The target is a nitroreductase family deazaflavin-dependent oxidoreductase from Actinomycetota.

Target sequence: MARTKNQARLPPRWFIRTAWTVHRALYRWTGGRLGLRRPRPGAWGIMWLHTVGRRSGREHSVMLGYVEDGPNLVTLAMNGWGEGEPAWWLNLQAGPKTRVDLVGGPRLVTGRAAEGDERERLWARWREIDTELDAFAARRPGTTAVVVLEPRTG

Starting minibinder: SIDEKIKRFFKRLYDILQKIYDENKGDPLLQYIVRFLQYLIIQIYEFLFPDDDGFTDEEVANFNEVLKFILNPPQ

All structures and binding outcomes here are computed predictions, and none has been measured in an assay.

The first variant, K68V, leaves predicted binding about level with the starting design, our initial reference. Lys68, on the binder's third helix, lies against target Trp44 and forms salt bridges with target Asp130 and Glu132. Valine keeps the tryptophan contact and gives up the charge pairs, suggesting that they add little net benefit. The substitution is not kept.

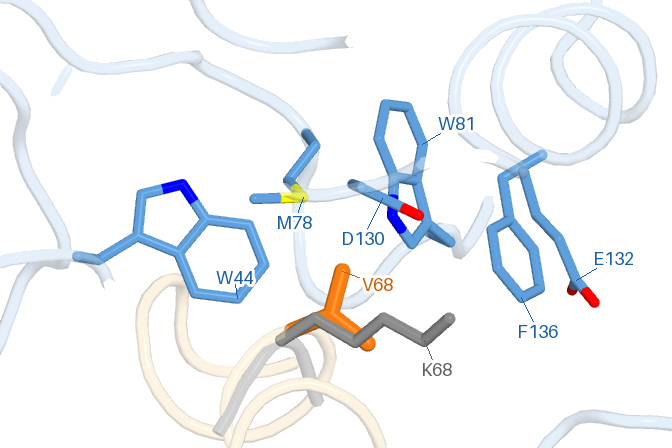
K68V near target Trp44, Asp130 and Glu132, with the old side chain in gray, the new one in orange and target residues in blue. These views use one predicted model apiece and draw its polar contacts as dashes; the text goes by what most predictions agree on, which may be fewer bonds.

I33V/L40I/Q75A also makes no appreciable difference to the prediction. On helix 2, Val33 meets target Phe15 as isoleucine did, and position 40 still only grazes target Leu26. At the binder's C-terminus, Ala75 makes a backbone hydrogen bond to target Asn79, while binder Asn72 stops packing against target Trp88. These changes may be individually small or may cancel, and the reference stays.

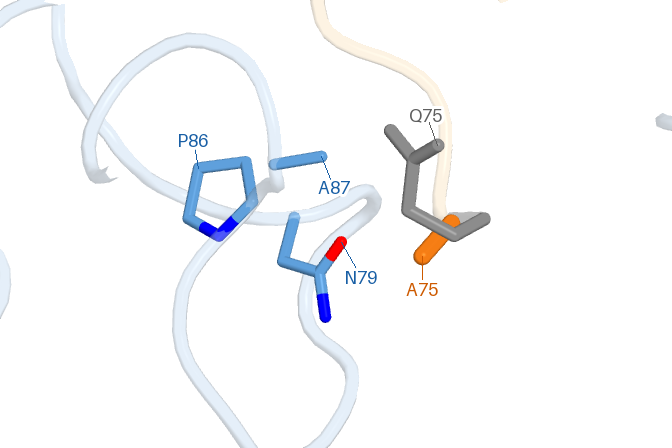
Q75A beside target Asn79, Pro86 and Ala87.

With I44V, predicted binding is essentially unchanged. This helix 2 position has only glancing contact with target Leu34 with either side chain, so removing a methyl group probably costs little buried surface. Ile44 remains.

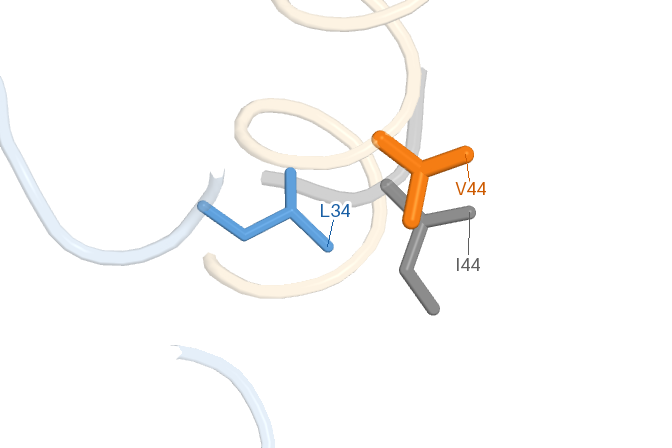
I44V and target Leu34.

The calculation is indifferent to P74F, in the binder's C-terminal tail. Proline rests against target Arg13, whereas phenylalanine lies on the target loop at Gly80 and Gly82, and binder Phe63 picks up a contact with target Arg37. Glycines expose backbone that a flat ring can cover, but the exchange appears to be an even one and is not adopted.

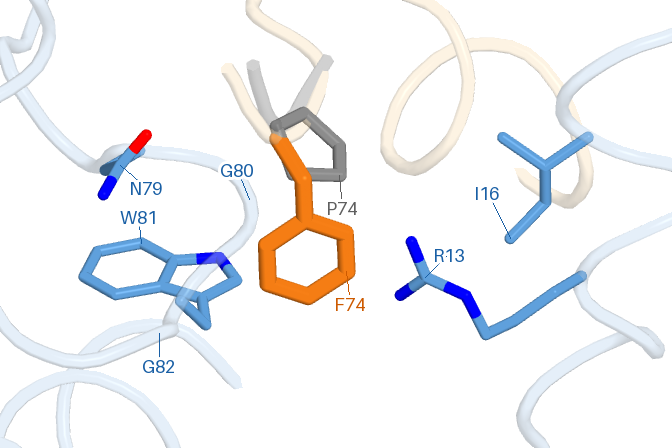
P74F with target Arg13, Gly80 and Gly82.

Y39R weakens predicted binding. Tyr39, on helix 2, hydrogen-bonds to target His23 and packs against both that histidine and target Ile46. Arginine leaves these partners for the backbone of target Gly35, which binder Gln43 now touches too, and brings its positive charge close to target Arg37. Lost packing and charge repulsion are both plausible causes, and the tyrosine stays.

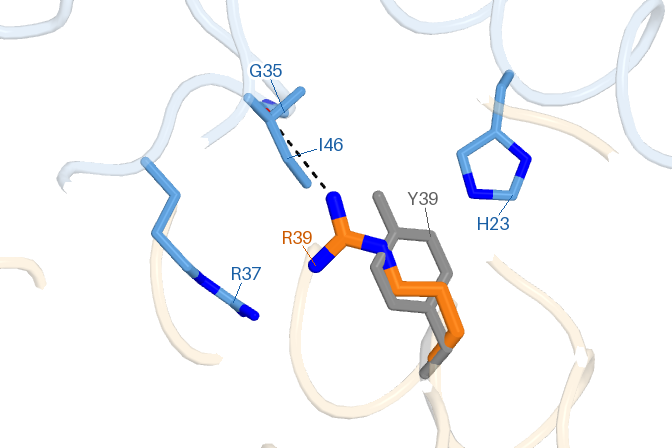
Y39R among target His23, Gly35, Arg37 and Ile46.

P28D/N72L/P74Y comes out about even with the reference in the calculation. On helix 2, Asp28 replaces proline's packing against target Arg9 with a salt bridge, and binder Glu65 pairs with the same arginine. In the tail, Asn72 had hydrogen-bonded to target Leu76, Gly80 and Trp88, while Leu72 instead contacts target Trp126. Tyr74 only brushes target Asn79, and binder Pro73 leaves target Trp20. The new charge pairs may offset the tail's losses, but the effects cannot be separated, and none of these substitutions goes forward.

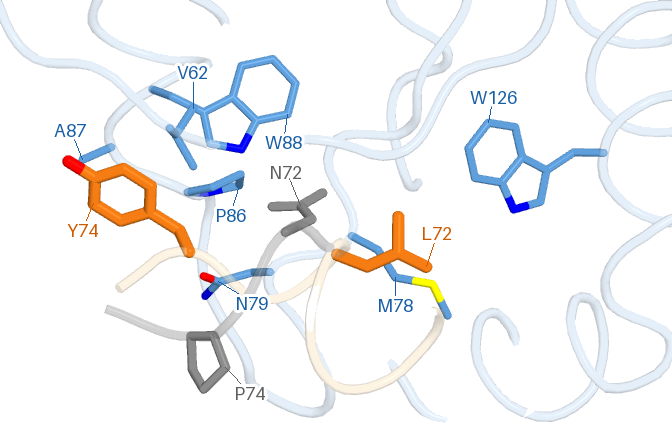
N72L and P74Y with target Met78, Asn79, Trp88 and Trp126.

P74Q is favored by the calculation and becomes the reference. Binder residue 74 moves from target Arg13 to lie against Asn79, and its neighbors adjust. Binder Asn72 trades its contacts with target Trp88 for hydrogen bonds to target Thr75 and the Gly65 backbone, and binder Pro73 gains target Val62. Removing proline is probably not the whole explanation, since phenylalanine brought no gain, nor did the variant containing tyrosine. A slender, polar side chain may let the tail settle better than an aromatic ring does.

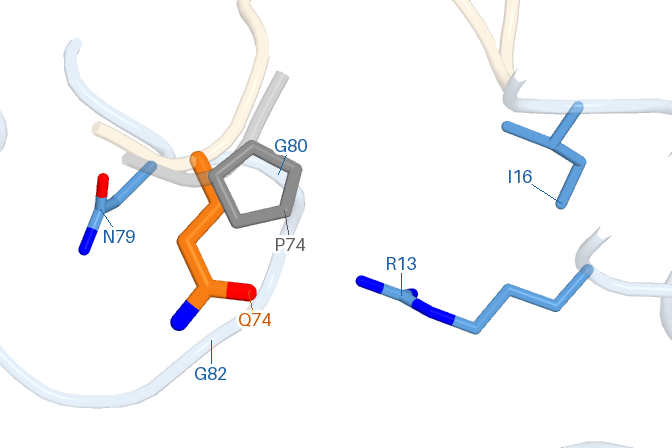
P74Q with target Arg13, Asn79 and Gly80.

On this new background, E46N has no clear effect on predicted binding. Glu46, on helix 2, forms salt bridges with target Arg37 and Arg40, and asparagine finds no lasting partner. Binder Gln43 and Val60 gain contacts with target Gly35 and Arg37, respectively, while binder Asn72 loses some hydrogen bonds. As at position 68, the salt bridges seem dispensable, though removing them earns nothing and Glu46 is retained.

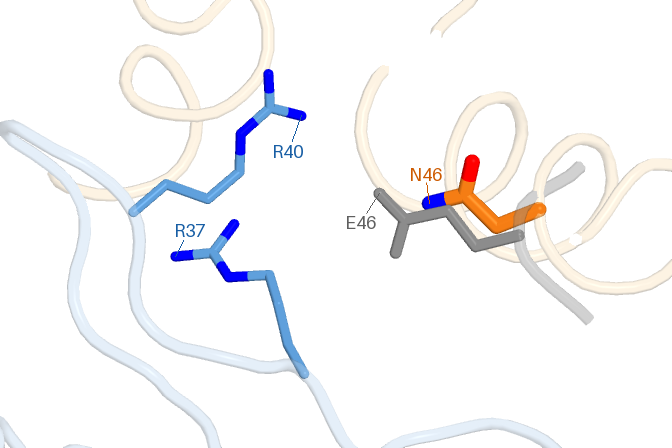
E46N beside target Arg37 and Arg40.

Predicted binding is far weaker with L40K/D57I/A61L, which is discarded. In the reference, Leu40 sits at the edge of target Val22 and Leu26, Asp57 pairs with target Arg40 and touches Pro41, and Ala61 just reaches target Gly42 and Ala43. The variant cannot be placed reliably on the target, so there are no new contacts to interpret. A charge beside a hydrophobic patch, a lost salt bridge and added bulk against a loop could each contribute.

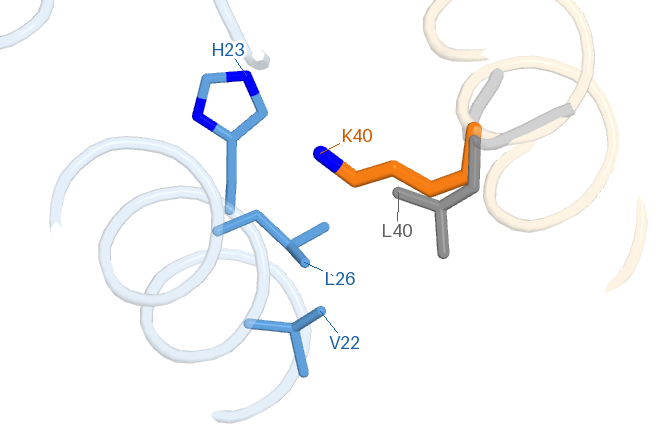
L40K, with the variant superimposed on the reference pose, near target Val22, His23 and Leu26.

N72Y is disfavored by the calculation. Asn72 ties the binder's tail to the target's strands and adjoining loop, hydrogen-bonding to Thr75 and to the backbone of Met63, Gly65, Leu76 and Gly80. Tyrosine replaces that network with packing against target Trp44, Met78, Trp81 and Trp126. A small amide that can both donate and accept hydrogen bonds seems better suited here, and Asn72 stays. The earlier variant with Leu72 broke even, but it came before Gln74 and carried other substitutions that may have compensated.

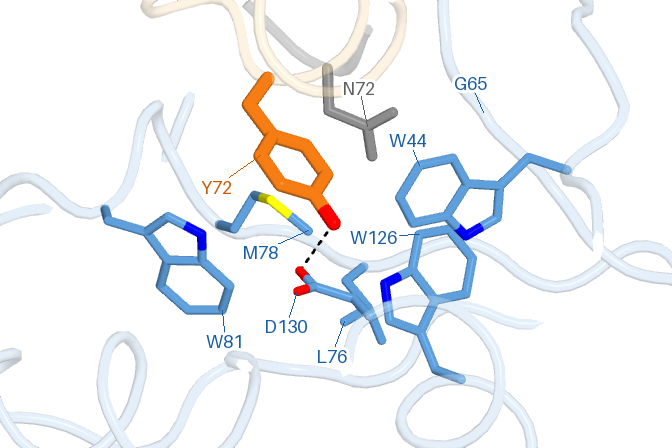
N72Y with target Trp44, Gly65, Leu76, Met78, Trp81 and Trp126.

Y39R, now made alongside Gln74, again gives weaker predicted binding and is dropped. This time arginine keeps the contacts with target His23 and Ile46 while reaching the Gly35 backbone, so losing those partners cannot explain both results. What the two cases share is the missing aromatic ring and a positive charge near target Arg37, making repulsion a reasonable inference. The binder's tail also loosens here, with Leu71 leaving target Trp44 and Asn72 exchanging its hydrogen bonds to target Gly65 and Thr75 for Trp88.

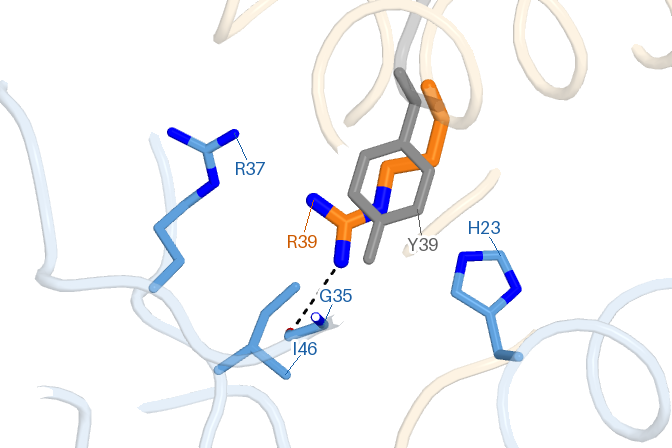
Y39R in the Gln74 background, with target His23, Gly35, Arg37 and Ile46.

Q43L weakens the predicted interaction. In the reference, Gln43 on helix 2 hydrogen-bonds to target Arg37 and the backbone of Leu36. Leucine can do neither and lies against target Leu34 and Gly35 instead. This target loop apparently prefers a polar partner to extra hydrophobic surface, so glutamine is kept.

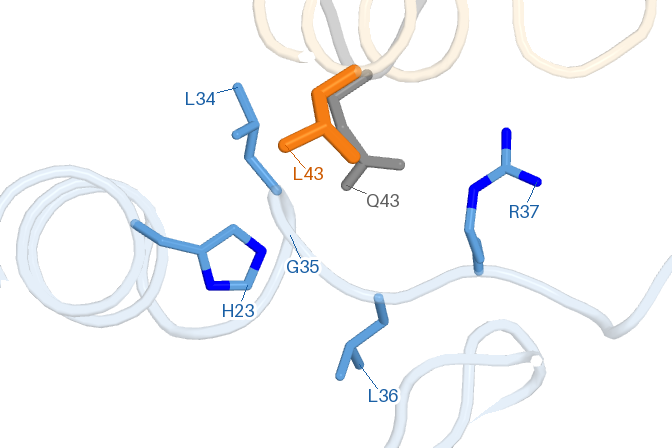
Q43L beside target Leu34, Gly35, Leu36 and Arg37.

Predicted binding is stronger with K19R/Y32F/E65P, and all three substitutions enter the reference. On helix 2, Phe32 keeps tyrosine's contacts with target Pro11 and Phe15 and adds Arg9 and Leu10. Neither position 19 on helix 1 nor position 65 on helix 3 holds a steady target contact, before or after. Further along helix 3, binder Ile70 gains target Trp20, and binder Lys68 packs against target Asp130 and Phe136 while losing its salt bridge to Glu132. Removing the hydroxyl may help the ring settle, and proline may adjust the end of the helix, but no single substitution can be credited.

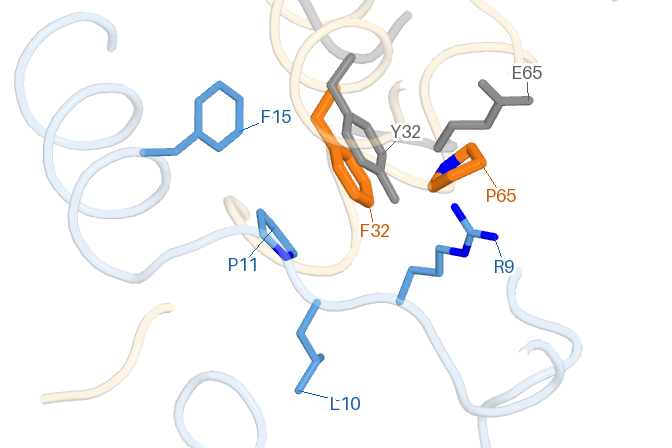
Y32F and E65P with target Arg9, Leu10, Pro11 and Phe15.

F10L is neutral in the calculation and is not taken up. Binder position 10 lies on helix 1, where neither side chain makes a persistent contact with the target, which fits the lack of effect.

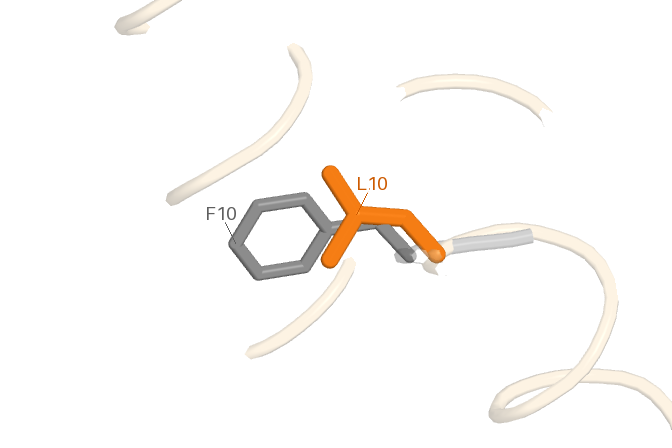
F10L, with no target residue near enough to be drawn.

F47Y leaves predicted binding much as it was. Either ring at this helix 2 position lies against target Arg33 and Leu34. The added hydroxyl finds no hydrogen-bond partner on the target, so the ring probably supplies what matters, and Phe47 stays.

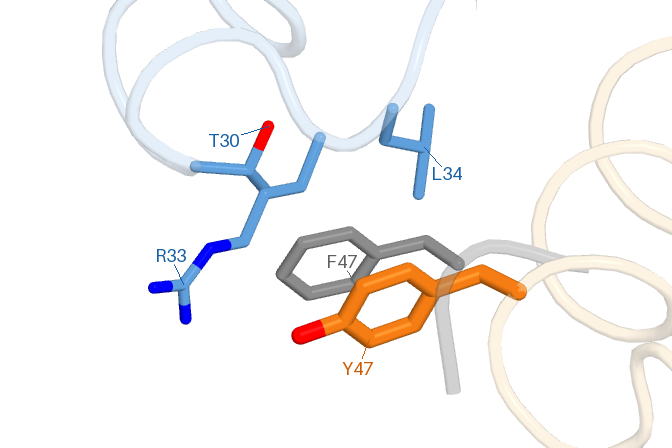
F47Y near target Thr30, Arg33 and Leu34.

The calculation strongly disfavors Y39I/E46D/L71Q. Ile39 hardly reaches target His23, losing tyrosine's hydrogen bond and its contact with target Ile46. The shorter Asp46 pairs with target Arg37 but no longer with Arg40. In the tail, Leu71 had nestled among target Trp44, Ile46, Met63, Leu64 and Gly65, whereas glutamine touches Leu64 and Met78 and hydrogen-bonds to the Gly65 backbone. Binder Val66 and Ile70 also lose target Phe15 and Trp20. Since E46N was tolerated, poorer packing at positions 39 and 71 is the likelier cause, although neither substitution is tested alone. The reference is unchanged.

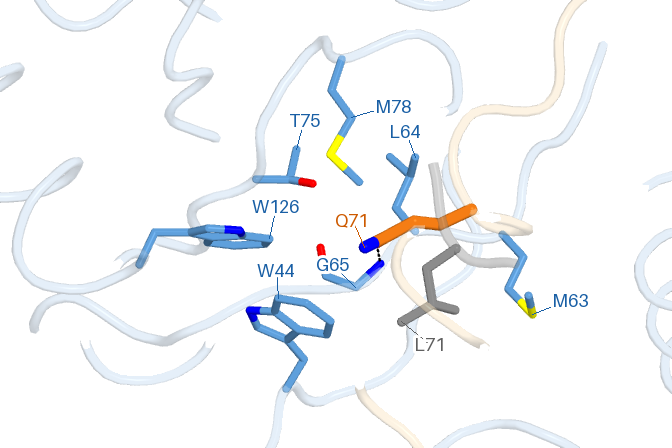
L71Q among target Trp44, Met63, Leu64, Gly65 and Met78.

With Q75I, predicted binding is weaker. In the current reference, the binder's terminal Gln75 rests on target Ala87, hydrogen-bonds to the backbone of Ala87 and Trp88, and binds target Asn79 through its own backbone. Isoleucine gives these up for a marginal contact with target Arg17, and binder Pro28, Ile70 and Asn72 also lose contacts. Alanine was tolerated in an earlier combination, when Gln75 was only loosely engaged, so the penalty may reflect the tail's newer seating or isoleucine's branched bulk. Gln75 is retained.

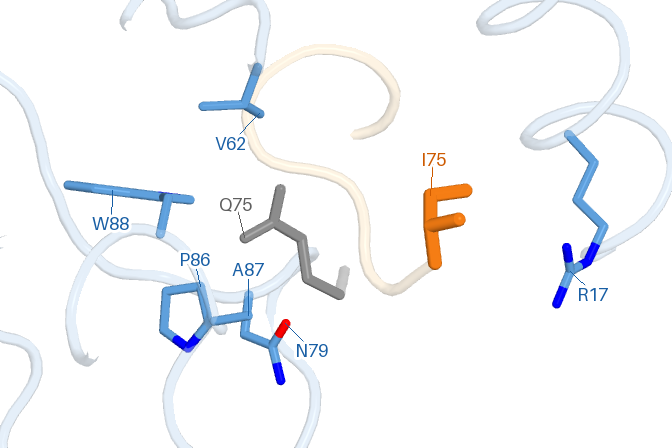
Q75I with target Arg17, Asn79, Ala87 and Trp88.

F63T strengthens predicted binding and is carried forward. Phe63, on helix 3, has no stable target contact in the reference, and threonine only skims target Arg37. Binder Gln43 and Glu46 give up their polar contacts with that arginine, and Gln43 now packs against target Gly35 and hydrogen-bonds to its backbone. A smaller side chain may let this loop fit more comfortably, but the contacts do not clearly explain the gain.

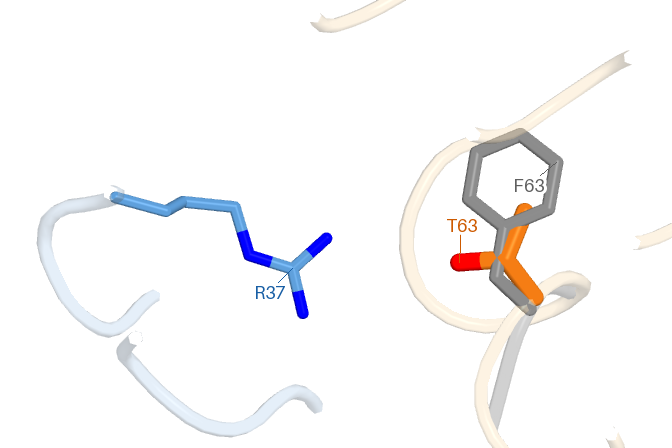
F63T beside target Arg37.

That variant is the best design overall. It carries K19R/Y32F/F63T/E65P/P74Q, its interface is modelled with confidence, and its predicted binding is far stronger than that of the starting design.

Final sequence: SIDEKIKRFFKRLYDILQRIYDENKGDPLLQFIVRFLQYLIIQIYEFLFPDDDGFTDEEVANTNPVLKFILNPQQ

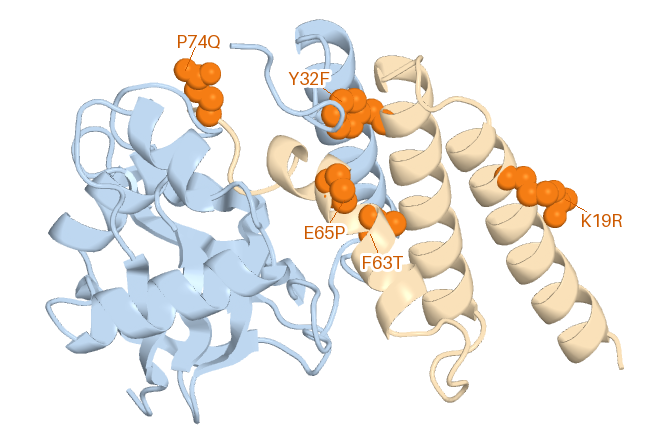
The whole final complex, with the target in pale blue, the binder in pale orange and the side chains that differ from the start as orange spheres.

Against this target, the predictions favor a hydrophobic face on helices 2 and 3, with polar side chains placed where the target exposes its backbone. Binder Leu29, Phe32, Ile33 and Val66 gather around target Phe15, while binder Phe36, Phe69 and Ile70 cover neighboring nonpolar surface. Binder Asn64, Leu67 and Lys68 meet target Trp44, and binder Leu71 meets target Ile46. Much of this face is inferred from the models rather than tested by single substitutions. The more direct evidence favors tyrosine at binder position 39 against target His23, a hydrogen-bonding glutamine at 43, and the smaller threonine over phenylalanine at 63. In the tail, amides are preferred: Asn72 against the target's strands, Gln74 against target Asn79, and Gln75 against target Ala87 and Trp88.

The calculations disfavor arginine at 39 near target Arg37, and replacing the hydrogen-bonding amides at 43, 72 or 75 with leucine, tyrosine or isoleucine, respectively. The largest predicted losses come from the combinations L40K/D57I/A61L and Y39I/E46D/L71Q, each of which includes a charged or polar replacement for a leucine beside hydrophobic target surface. By contrast, the salt bridges from binder positions 46 and 68 appear optional, and conservative substitutions at 10, 44 and 47 make little predicted difference.